# Fitting a helical minibinder to thioredoxin

How does a binder grip a surface that is partly greasy and partly polar? This site on bacterial thioredoxin, a small redox protein, offers a tryptophan ring to cover, backbone groups that need precisely placed partners, and charges of both signs. Every structure and outcome here is computed, and none has been measured at the bench.

The target sequence: MAIEVTNDSFQETLGANDLVLVDFWAPWCGPCKAMLPRLEELSTKVEGKAVVAKCNVDESPAPAQQYGVRSIPTLILFKKGQAVEQWVGVQEVATLEEKILSHSA

The starting binder, 81 residues long: SGWESLSRRQRRMLRRIMREVRRLRRRIKELGLSREEKIKYLRRLRRIFEYIKNDVEMGRIPEAFELYKAMKKLEEEVRAQ

Computed backbone of the complex, before any changes:
Amino acid sequence: MAIEVTNDSFQETLGANDLVLVDFWAPWCGPCKAMLPRLEELSTKVEGKAVVAKCNVDESPAPAQQYGVRSIPTLILFKKGQAVEQWVGVQEVATLEEKILSHSA
Amino acid sequence: SGWESLSRRQRRMLRRIMREVRRLRRRIKELGLSREEKIKYLRRLRRIFEYIKNDVEMGRIPEAFELYKAMKKLEEEVRAQ
């Protein structure tokens, strides 16, 4: 299951997990809705290797500001708290899974 | 990147969107809603426009168009107030 991260929990989540994929989204964003079921599928496929998370930019704007998110949906893969991959726009599960696995070794 | 790399058509489109944003901002301010609710609408409008502008500047035109649809939906919500 994709977890929700907020202003208060974002850094804690990055600190507690070696790999975290974060989807920056908003309820008014049509393309972001296409990513929601894909995040759930991805979360199942990478369970035990990476945490899949989502961050609502309206409710929790600070992480998006900190990491320079200037459009949505934007996905950022964090390895040991550092951004190592970024995608803007809707992405395929296979693309995200491949990159997560490449960083999990 | 930026404004200078845009086509003439894309710059004209962005200027038109900017005029639409200014009009919608005025309508939100004129609503009989609480200050808190008006601020929520204004913040949403500002974020949508900032993302449209960045997508256009980066050449992500289909993505910009999807966000423009979000602006039109916001306009519908405001008119229903």
């Amino acid at each position: 299951m994709a977890i929700e991260v907020t202003n208060d929990s974002f850094q804690e989540t990055l600190g507690a997990n070696d790999l975290v994929l974060v989807d920056f989204w908003a309820p008014w964003c049509g393309p972001c809705k296409a990513m929601l079921p894909r995040l759930e599928e991805l979360s199942t496929k990478v369970e035990g290797k990476a945490v899949v998370a989502k961050c609502n930019v309206d409710e929790s704007p600070a992480p998006a500001q900190q990491y320079g998110v200037r459009s949505i949906p934007t996905l950022i893969l964090f390895k040991k708290g550092q951004a190592v991959e970024q995608w803007v726009g809707v992405q395929e599960v296979a693309t995200l899974e491949e990159k997560i696995l490449s960083h999990s070794a | 990147s930026g404004w200078e790399s845009l086509s003439r058509r894309q710059r004209r489109m962005l200027r038109r969107i900017m005029r639409e944003v200014r009009r919608l901002r005025r309508r939100i301010k004129e609503l009989g809603l609480s200050r808190e609710e008006k601020i929520k609408y204004l913040r949403r409008l500002r974020r949508i426009f900032e993302y449209i502008k960045n997508d256009v500047e980066m050449g992500r035109i289909p993505e910009a168009f999807e966000l423009y649809k979000a602006m039109k939906k916001l306009e519908e919500e405001v008119r229903a107030q």

The binder faces the target with its second and third helices. Its Arg44, Arg47, Ile48, Tyr51 and Ala70 surround the target's Trp28, while its Tyr51, Asn54 and Asp55 meet the target loop running from Arg70 to Ile72. Each trial edits the baseline, the best design so far, and is compared with it.

## L67H+A70D

What happens when two nonpolar residues in the third helix turn polar? L67H+A70D is predicted to strengthen binding. The binder's Leu67 only grazes the target, whereas histidine rests against target Ile72 and hydrogen-bonds to its backbone. Aspartate keeps alanine's contact with target Trp28, reaches Cys29 and hydrogen-bonds to the backbone of Gly30.

Both edits plausibly help by satisfying exposed backbone groups, although binder Lys73 now lies near the like-charged target Lys33. The pair enters the baseline.

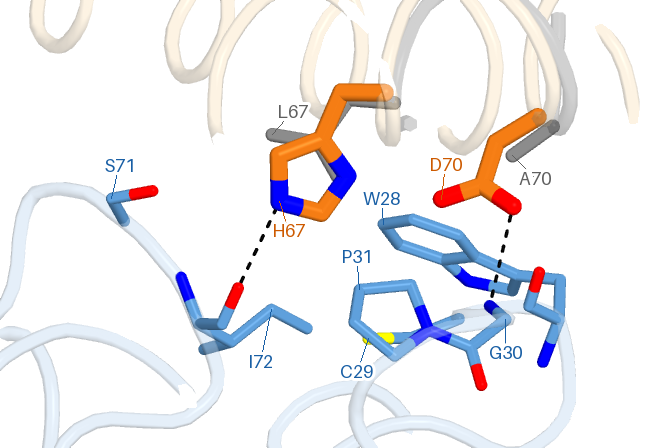
L67H+A70D beside target Trp28, Cys29, Gly30, Pro31, Ser71 and Ile72, with old side chains gray, new ones orange and target residues blue. The close-ups each come from a single predicted structure, whose polar contacts are dashed; only those that persist from model to model count as bonds in the text.

## E50H+Y51L

How does the second helix take two neighboring changes? E50H+Y51L is predicted to weaken binding sharply. In the baseline, binder Glu50 merely brushes target Arg70, but Tyr51 spans Trp28, Arg70, Ser71 and Ile72. The variant cannot be placed reliably, so its contacts are unknown. Losing the broad ring is the likelier cause.

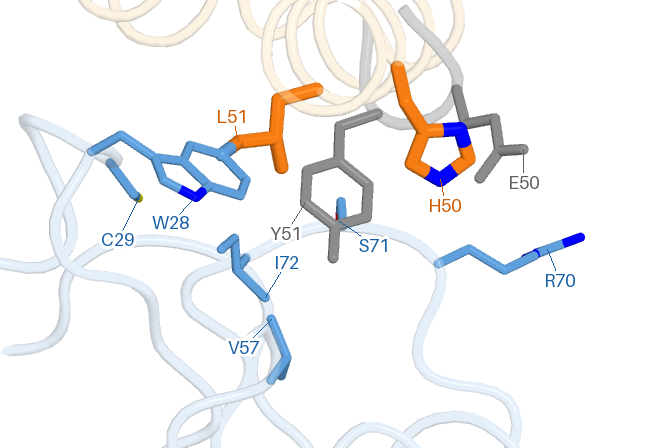
E50H+Y51L near target Trp28, Cys29, Val57, Arg70, Ser71 and Ile72.

## R44K+D70E

What if side chains change but their charges stay? Predicted binding falls steeply with R44K+D70E. Lysine in the second helix touches target Trp28 as arginine does. Glutamate in the third keeps Trp28 and the Gly30 hydrogen bond but loses Cys29. Its extra carbon may spoil a close fit, though the lysine could share the blame.

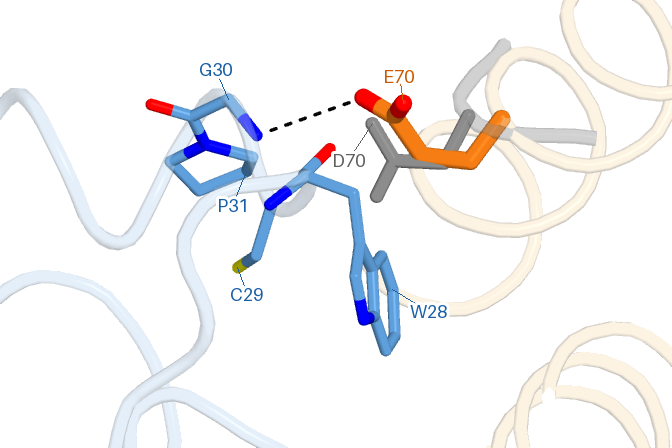
D70E with target Trp28, Cys29, Gly30 and Pro31.

## R11K+V21A

What does the first helix contribute? R11K+V21A leaves predicted binding about the same. Neither position holds a lasting contact with the target before or after, which probably explains the indifference. The baseline stands.

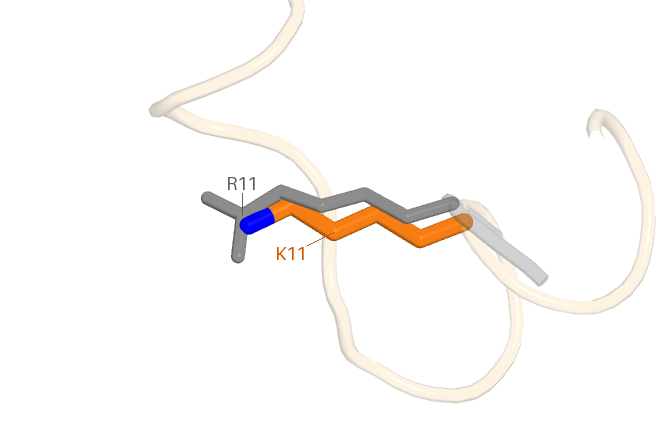
R11K, with no target residue close enough to draw.

## M58D

What does an acid do at the end of the second helix? M58D is predicted to strengthen binding. Methionine has no stable target contact, but aspartate forms a salt bridge with target Arg70. Binder Glu57 now pairs with that arginine too, and binder Asn54 hydrogen-bonds to its side chain and backbone.

The new charge seems to organize a polar network, outweighing a lost contact between binder Arg47 and target Val57. M58D joins the baseline.

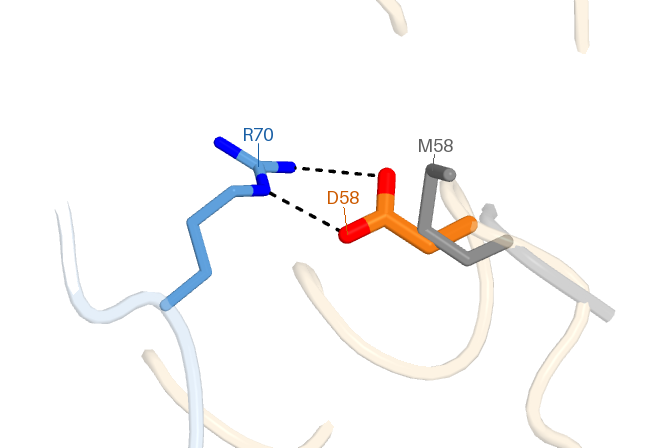
M58D beside target Arg70.

## N54L+D70V

Can nonpolar side chains of similar size stand in for polar ones? N54L+D70V is predicted to weaken binding greatly. Leucine in the second helix still touches target Arg70 but loses both hydrogen bonds. Valine keeps target Trp28 while giving up Cys29 and Gly30. Binder Arg60 shifts from target Val88 to Ser71 and the Arg70 backbone, apparently too little compensation for the missing bonds.

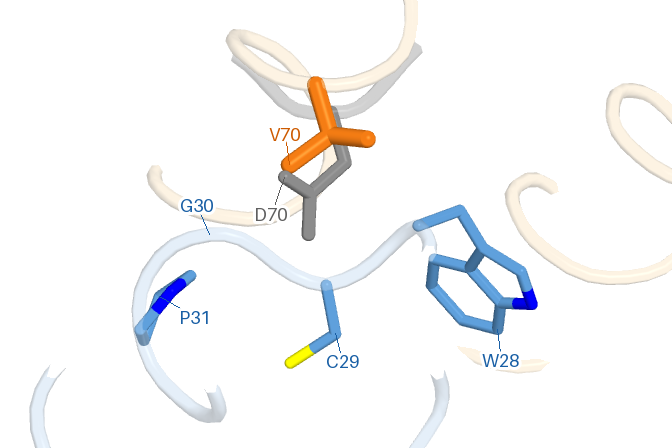
D70V with target Trp28, Cys29, Gly30 and Pro31.

## D58V

How does valine fare at binder position 58? D58V lowers predicted affinity. The salt bridge to target Arg70 disappears, with no lasting contact in its place. Binder Arg60 no longer sits near that like-charged arginine, but the relief seems worth less than the bridge.

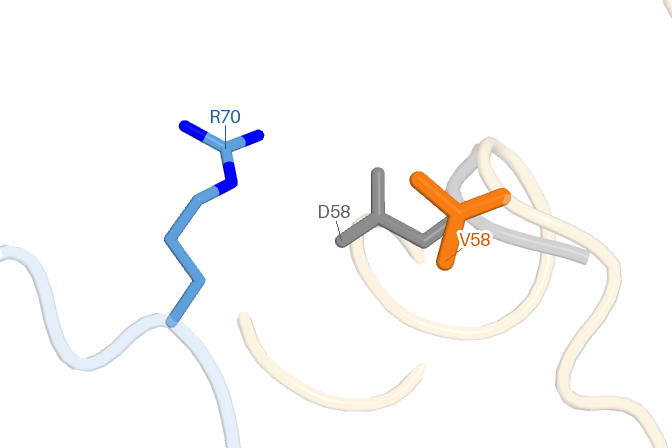
D58V beside target Arg70.

## E57K

What about reversing the neighboring charge? With E57K, predicted binding is essentially unchanged. Glutamate's salt bridge to target Arg70 goes, lysine finds no steady partner, and binder Arg47 regains target Val57. Salt bridges evidently differ in value, and this one appears dispensable while binder Asp58 remains. The edit is not kept.

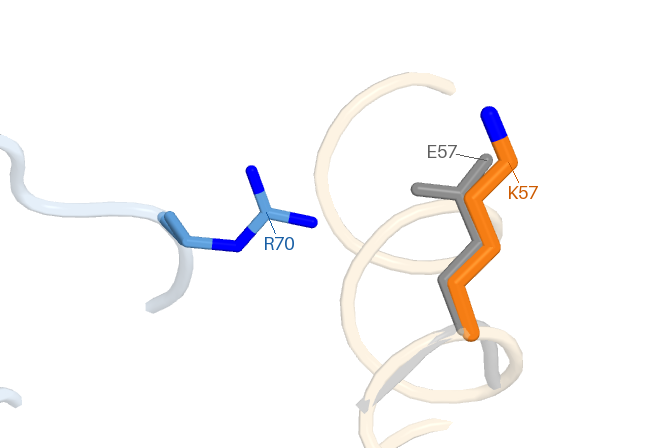
E57K beside target Arg70.

## E63R+D70G

What follows from lengthening one side chain in the third helix and removing another? E63R+D70G brings a large predicted loss of binding. Glu63 only skims target Val88 and Gly89, while arginine reaches Pro31 and hydrogen-bonds to the Ile72 backbone. Glycine, however, forfeits all of binder Asp70's contacts and may loosen the helix, which could mask any benefit from arginine.

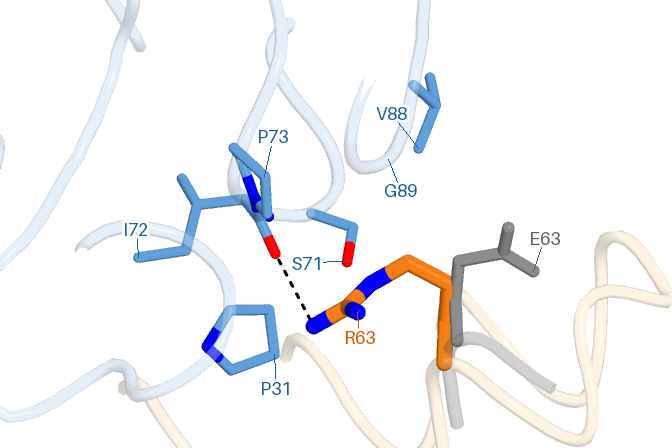
E63R among target Pro31, Ser71, Ile72, Pro73, Val88 and Gly89.

## R47L+D55Y

What if two charges in the second helix give way to bulky neutral groups? R47L+D55Y is predicted to weaken binding. Leucine keeps target Trp28 but loses arginine's hydrogen bond to the Val57 backbone and its salt bridge with target Asp58. Tyrosine trades a hydrogen bond to target Ser71 for one to the Ile72 backbone, and touches Ser71 and Val88.

Binder Arg60 and His67 gain contacts, while binder Asp70 leaves Trp28. The gains apparently fail to replace the lost anchors.

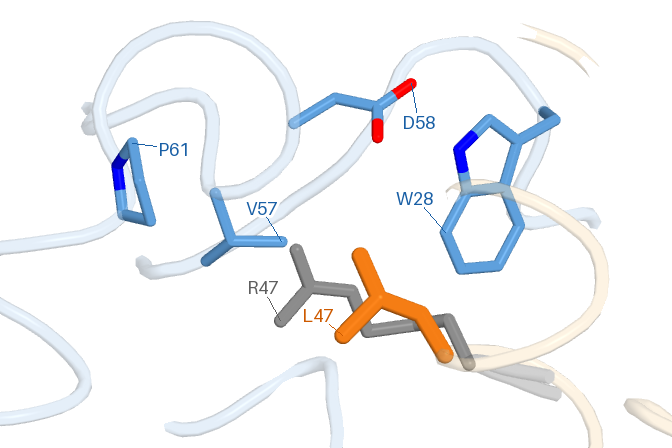
R47L with target Trp28, Val57, Asp58 and Pro61.

## D58L

How does leucine do at binder position 58? Binding is predicted to be much weaker with D58L. Like valine, leucine loses the salt bridge to target Arg70 and makes no stable contact. That again points to the charge, though the contacts do not explain why leucine costs more.

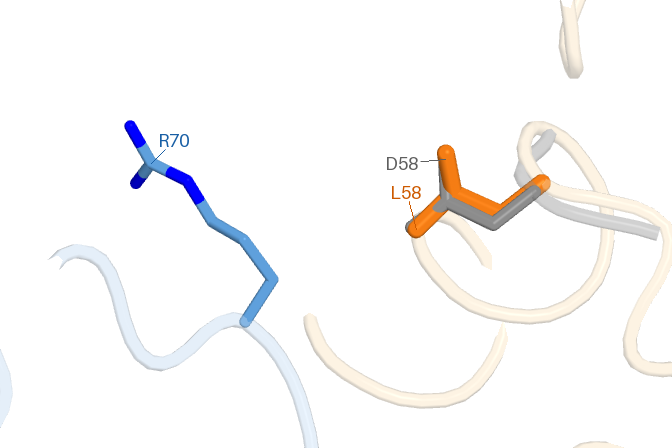
D58L beside target Arg70.

## R47K+N54D

What comes of swapping one base for another and an amide for an acid? R47K+N54D reduces predicted affinity. Lysine reproduces arginine's contacts with target Trp28, Val57 and Asp58. Aspartate gains a salt bridge to target Arg70 in place of asparagine's two hydrogen bonds. An amide can donate to a backbone carbonyl and a carboxylate cannot, which may matter here, but the lysine's share is unknown.

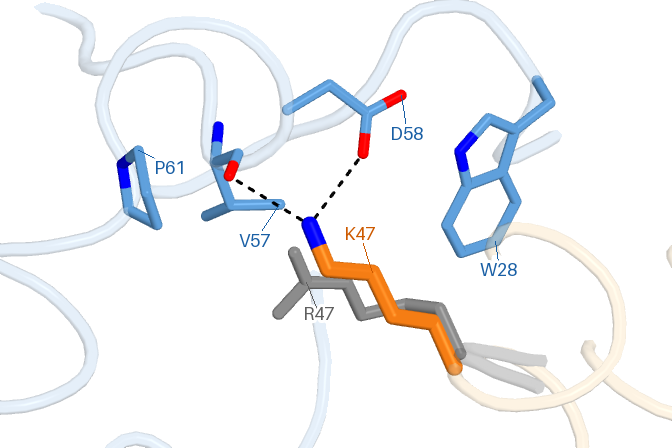
R47K with target Trp28, Val57, Asp58 and Pro61.

## D58P+E66R

What happens when proline and arginine replace two acids? D58P+E66R is predicted to weaken binding severely. Proline loses the bridge to target Arg70 and may distort the end of the second helix. Arginine in the third touches target Pro31 as glutamate does, while binder Asp70 slips off Trp28. The earlier position 58 trials suggest that the missing bridge accounts for at least part of the loss.

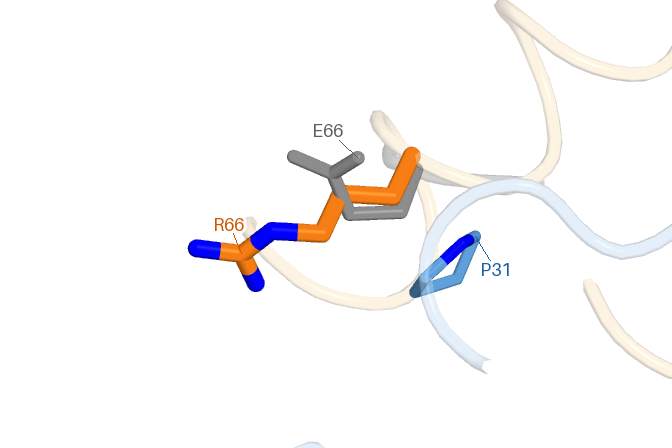
E66R beside target Pro31.

## N54K+R60S

How does moving a positive charge from the binder's loop into its second helix play out? Predicted binding drops far below the baseline with N54K+R60S. Serine removes a like charge near target Arg70 but loses the Val88 contact. Lysine puts a new positive charge against that arginine, replacing asparagine's hydrogen bonds, and binder Asp58 loses its bridge. Repulsion probably breaks up the network.

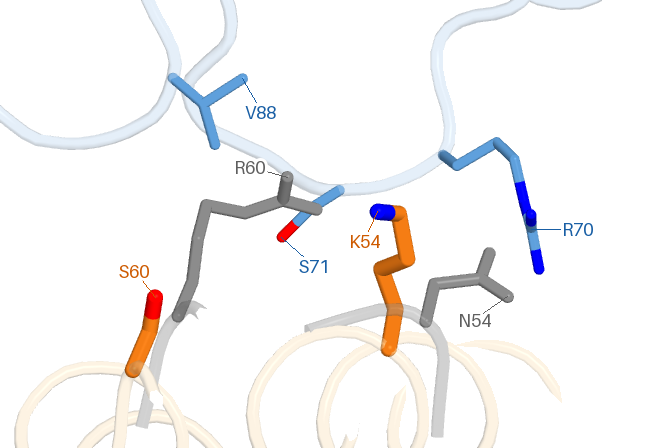
N54K+R60S with target Arg70, Ser71 and Val88.

## Y51F+D55N

What do one hydroxyl and one charge in the second helix contribute? Y51F+D55N is predicted to weaken binding. Phenylalanine touches the same target residues as tyrosine, and asparagine keeps aspartate's hydrogen bond to target Ser71. The contacts therefore leave the loss unexplained, and either edit could be responsible.

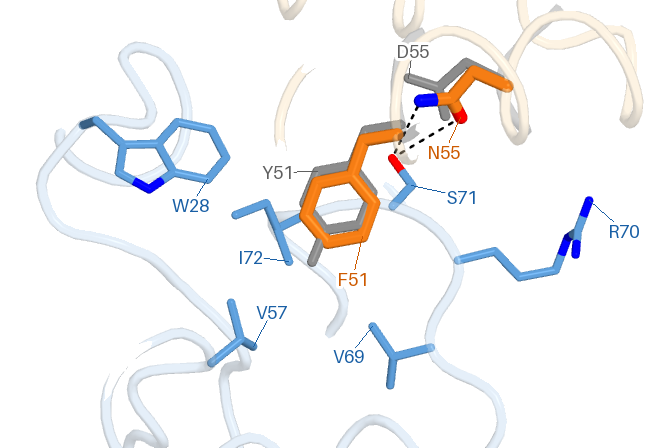
Y51F+D55N with target Trp28, Val57, Val69, Arg70, Ser71 and Ile72.

## D70R

What does a charge reversal do at binder position 70? D70R alone causes a large fall in predicted affinity. Arginine touches target Trp28 but loses Cys29 and the Gly30 hydrogen bond, and binder His67 no longer rests against target Ile72. Gly30 lies at the start of a helix, where free backbone NH groups favor acceptors, so a long, positive donor is likely a poor match.

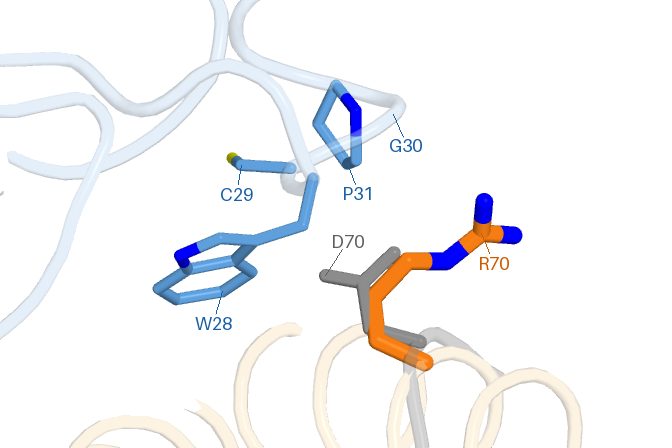
D70R with target Trp28, Cys29, Gly30 and Pro31.

## I48F

How does an aromatic ring in the second helix suit the target's tryptophan? I48F is predicted to weaken binding. Phenylalanine contacts target Trp28 as isoleucine does, but binder Asp70 loses its own contact with that residue. The larger side chain may crowd a space that several binder residues share.

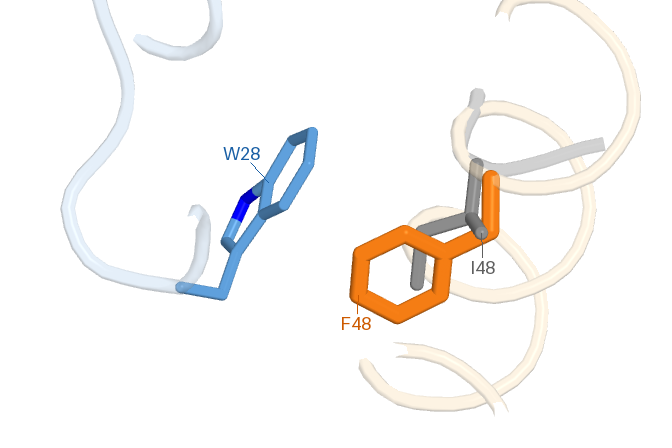
I48F beside target Trp28.

## I48V+D70F

What if position 48 shrinks while position 70 grows? Much weaker binding is predicted for I48V+D70F. Valine retains the contact with target Trp28. Phenylalanine spreads across Trp28, Cys29, Gly30 and Pro31 but cannot supply aspartate's hydrogen bond, and binder His67 loses its packing against target Ile72. Wider coverage seems no substitute for polar fit, although valine may also contribute.

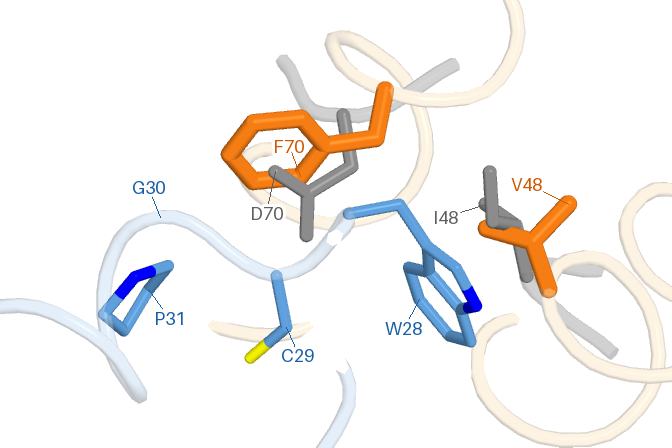
I48V+D70F with target Trp28, Cys29, Gly30 and Pro31.

## Y51H+E57N

How do a smaller ring and a neutral amide fare in the second helix? Y51H+E57N is predicted to weaken binding drastically. No trustworthy bound arrangement emerges, so the fate of Tyr51's broad contacts and Glu57's bridge to target Arg70 is unknown. Since E57K is tolerated, suspicion falls on replacing the tyrosine.

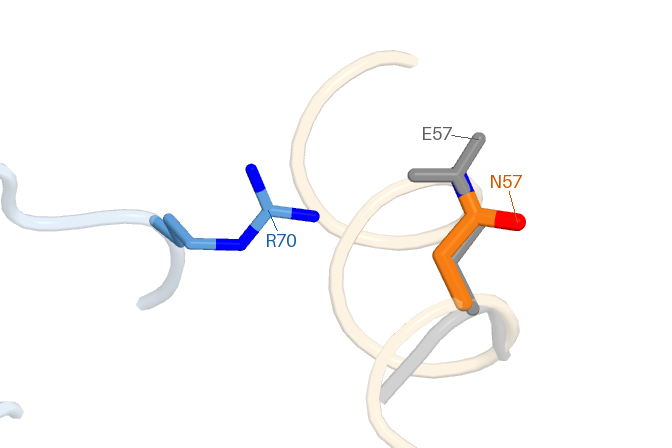
E57N near target Arg70, with the variant laid onto the baseline's pose.

## The resulting design

The best design overall carries M58D+L67H+A70D. It is predicted to bind far more strongly than the starting binder, and its interface is modelled with confidence.

Its sequence: SGWESLSRRQRRMLRRIMREVRRLRRRIKELGLSREEKIKYLRRLRRIFEYIKNDVEDGRIPEAFEHYKDMKKLEEEVRAQ

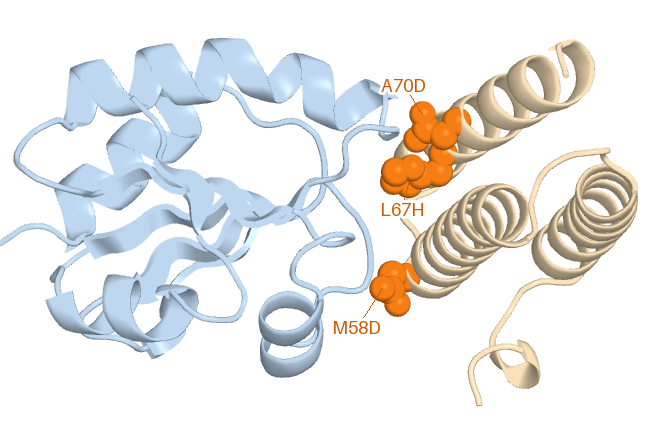
The final complex, with the target pale blue, the binder pale orange and side chains that differ from the start as orange spheres.

## What this target wants

The predictions favor a snug collar around target Trp28, formed by binder Arg44, Arg47, Ile48, Tyr51 and Asp70. Position 48 does better with isoleucine than phenylalanine. Position 51 appears to need a large aromatic ring, preferably tyrosine, although it is never edited alone.

Around that collar, they favor precisely placed polar groups. On the binder, that means a short acid at 70 for the target's Gly30 backbone, histidine at 67 for Ser71 and Ile72, aspartate at 55 for Ser71, and arginine at 47 for target Val57 and Asp58. Target Arg70 is best met by an amide at binder position 54 and an acid at 58, while the acid at 57 seems optional.

The predictions argue against nonpolar replacements at binder positions 54, 58 and 70, positive charge at 54 or 70, and extra bulk beside the tryptophan. Only the preferences at 48, 57, 58 and 70 are tested by single edits, so the rest are less certain.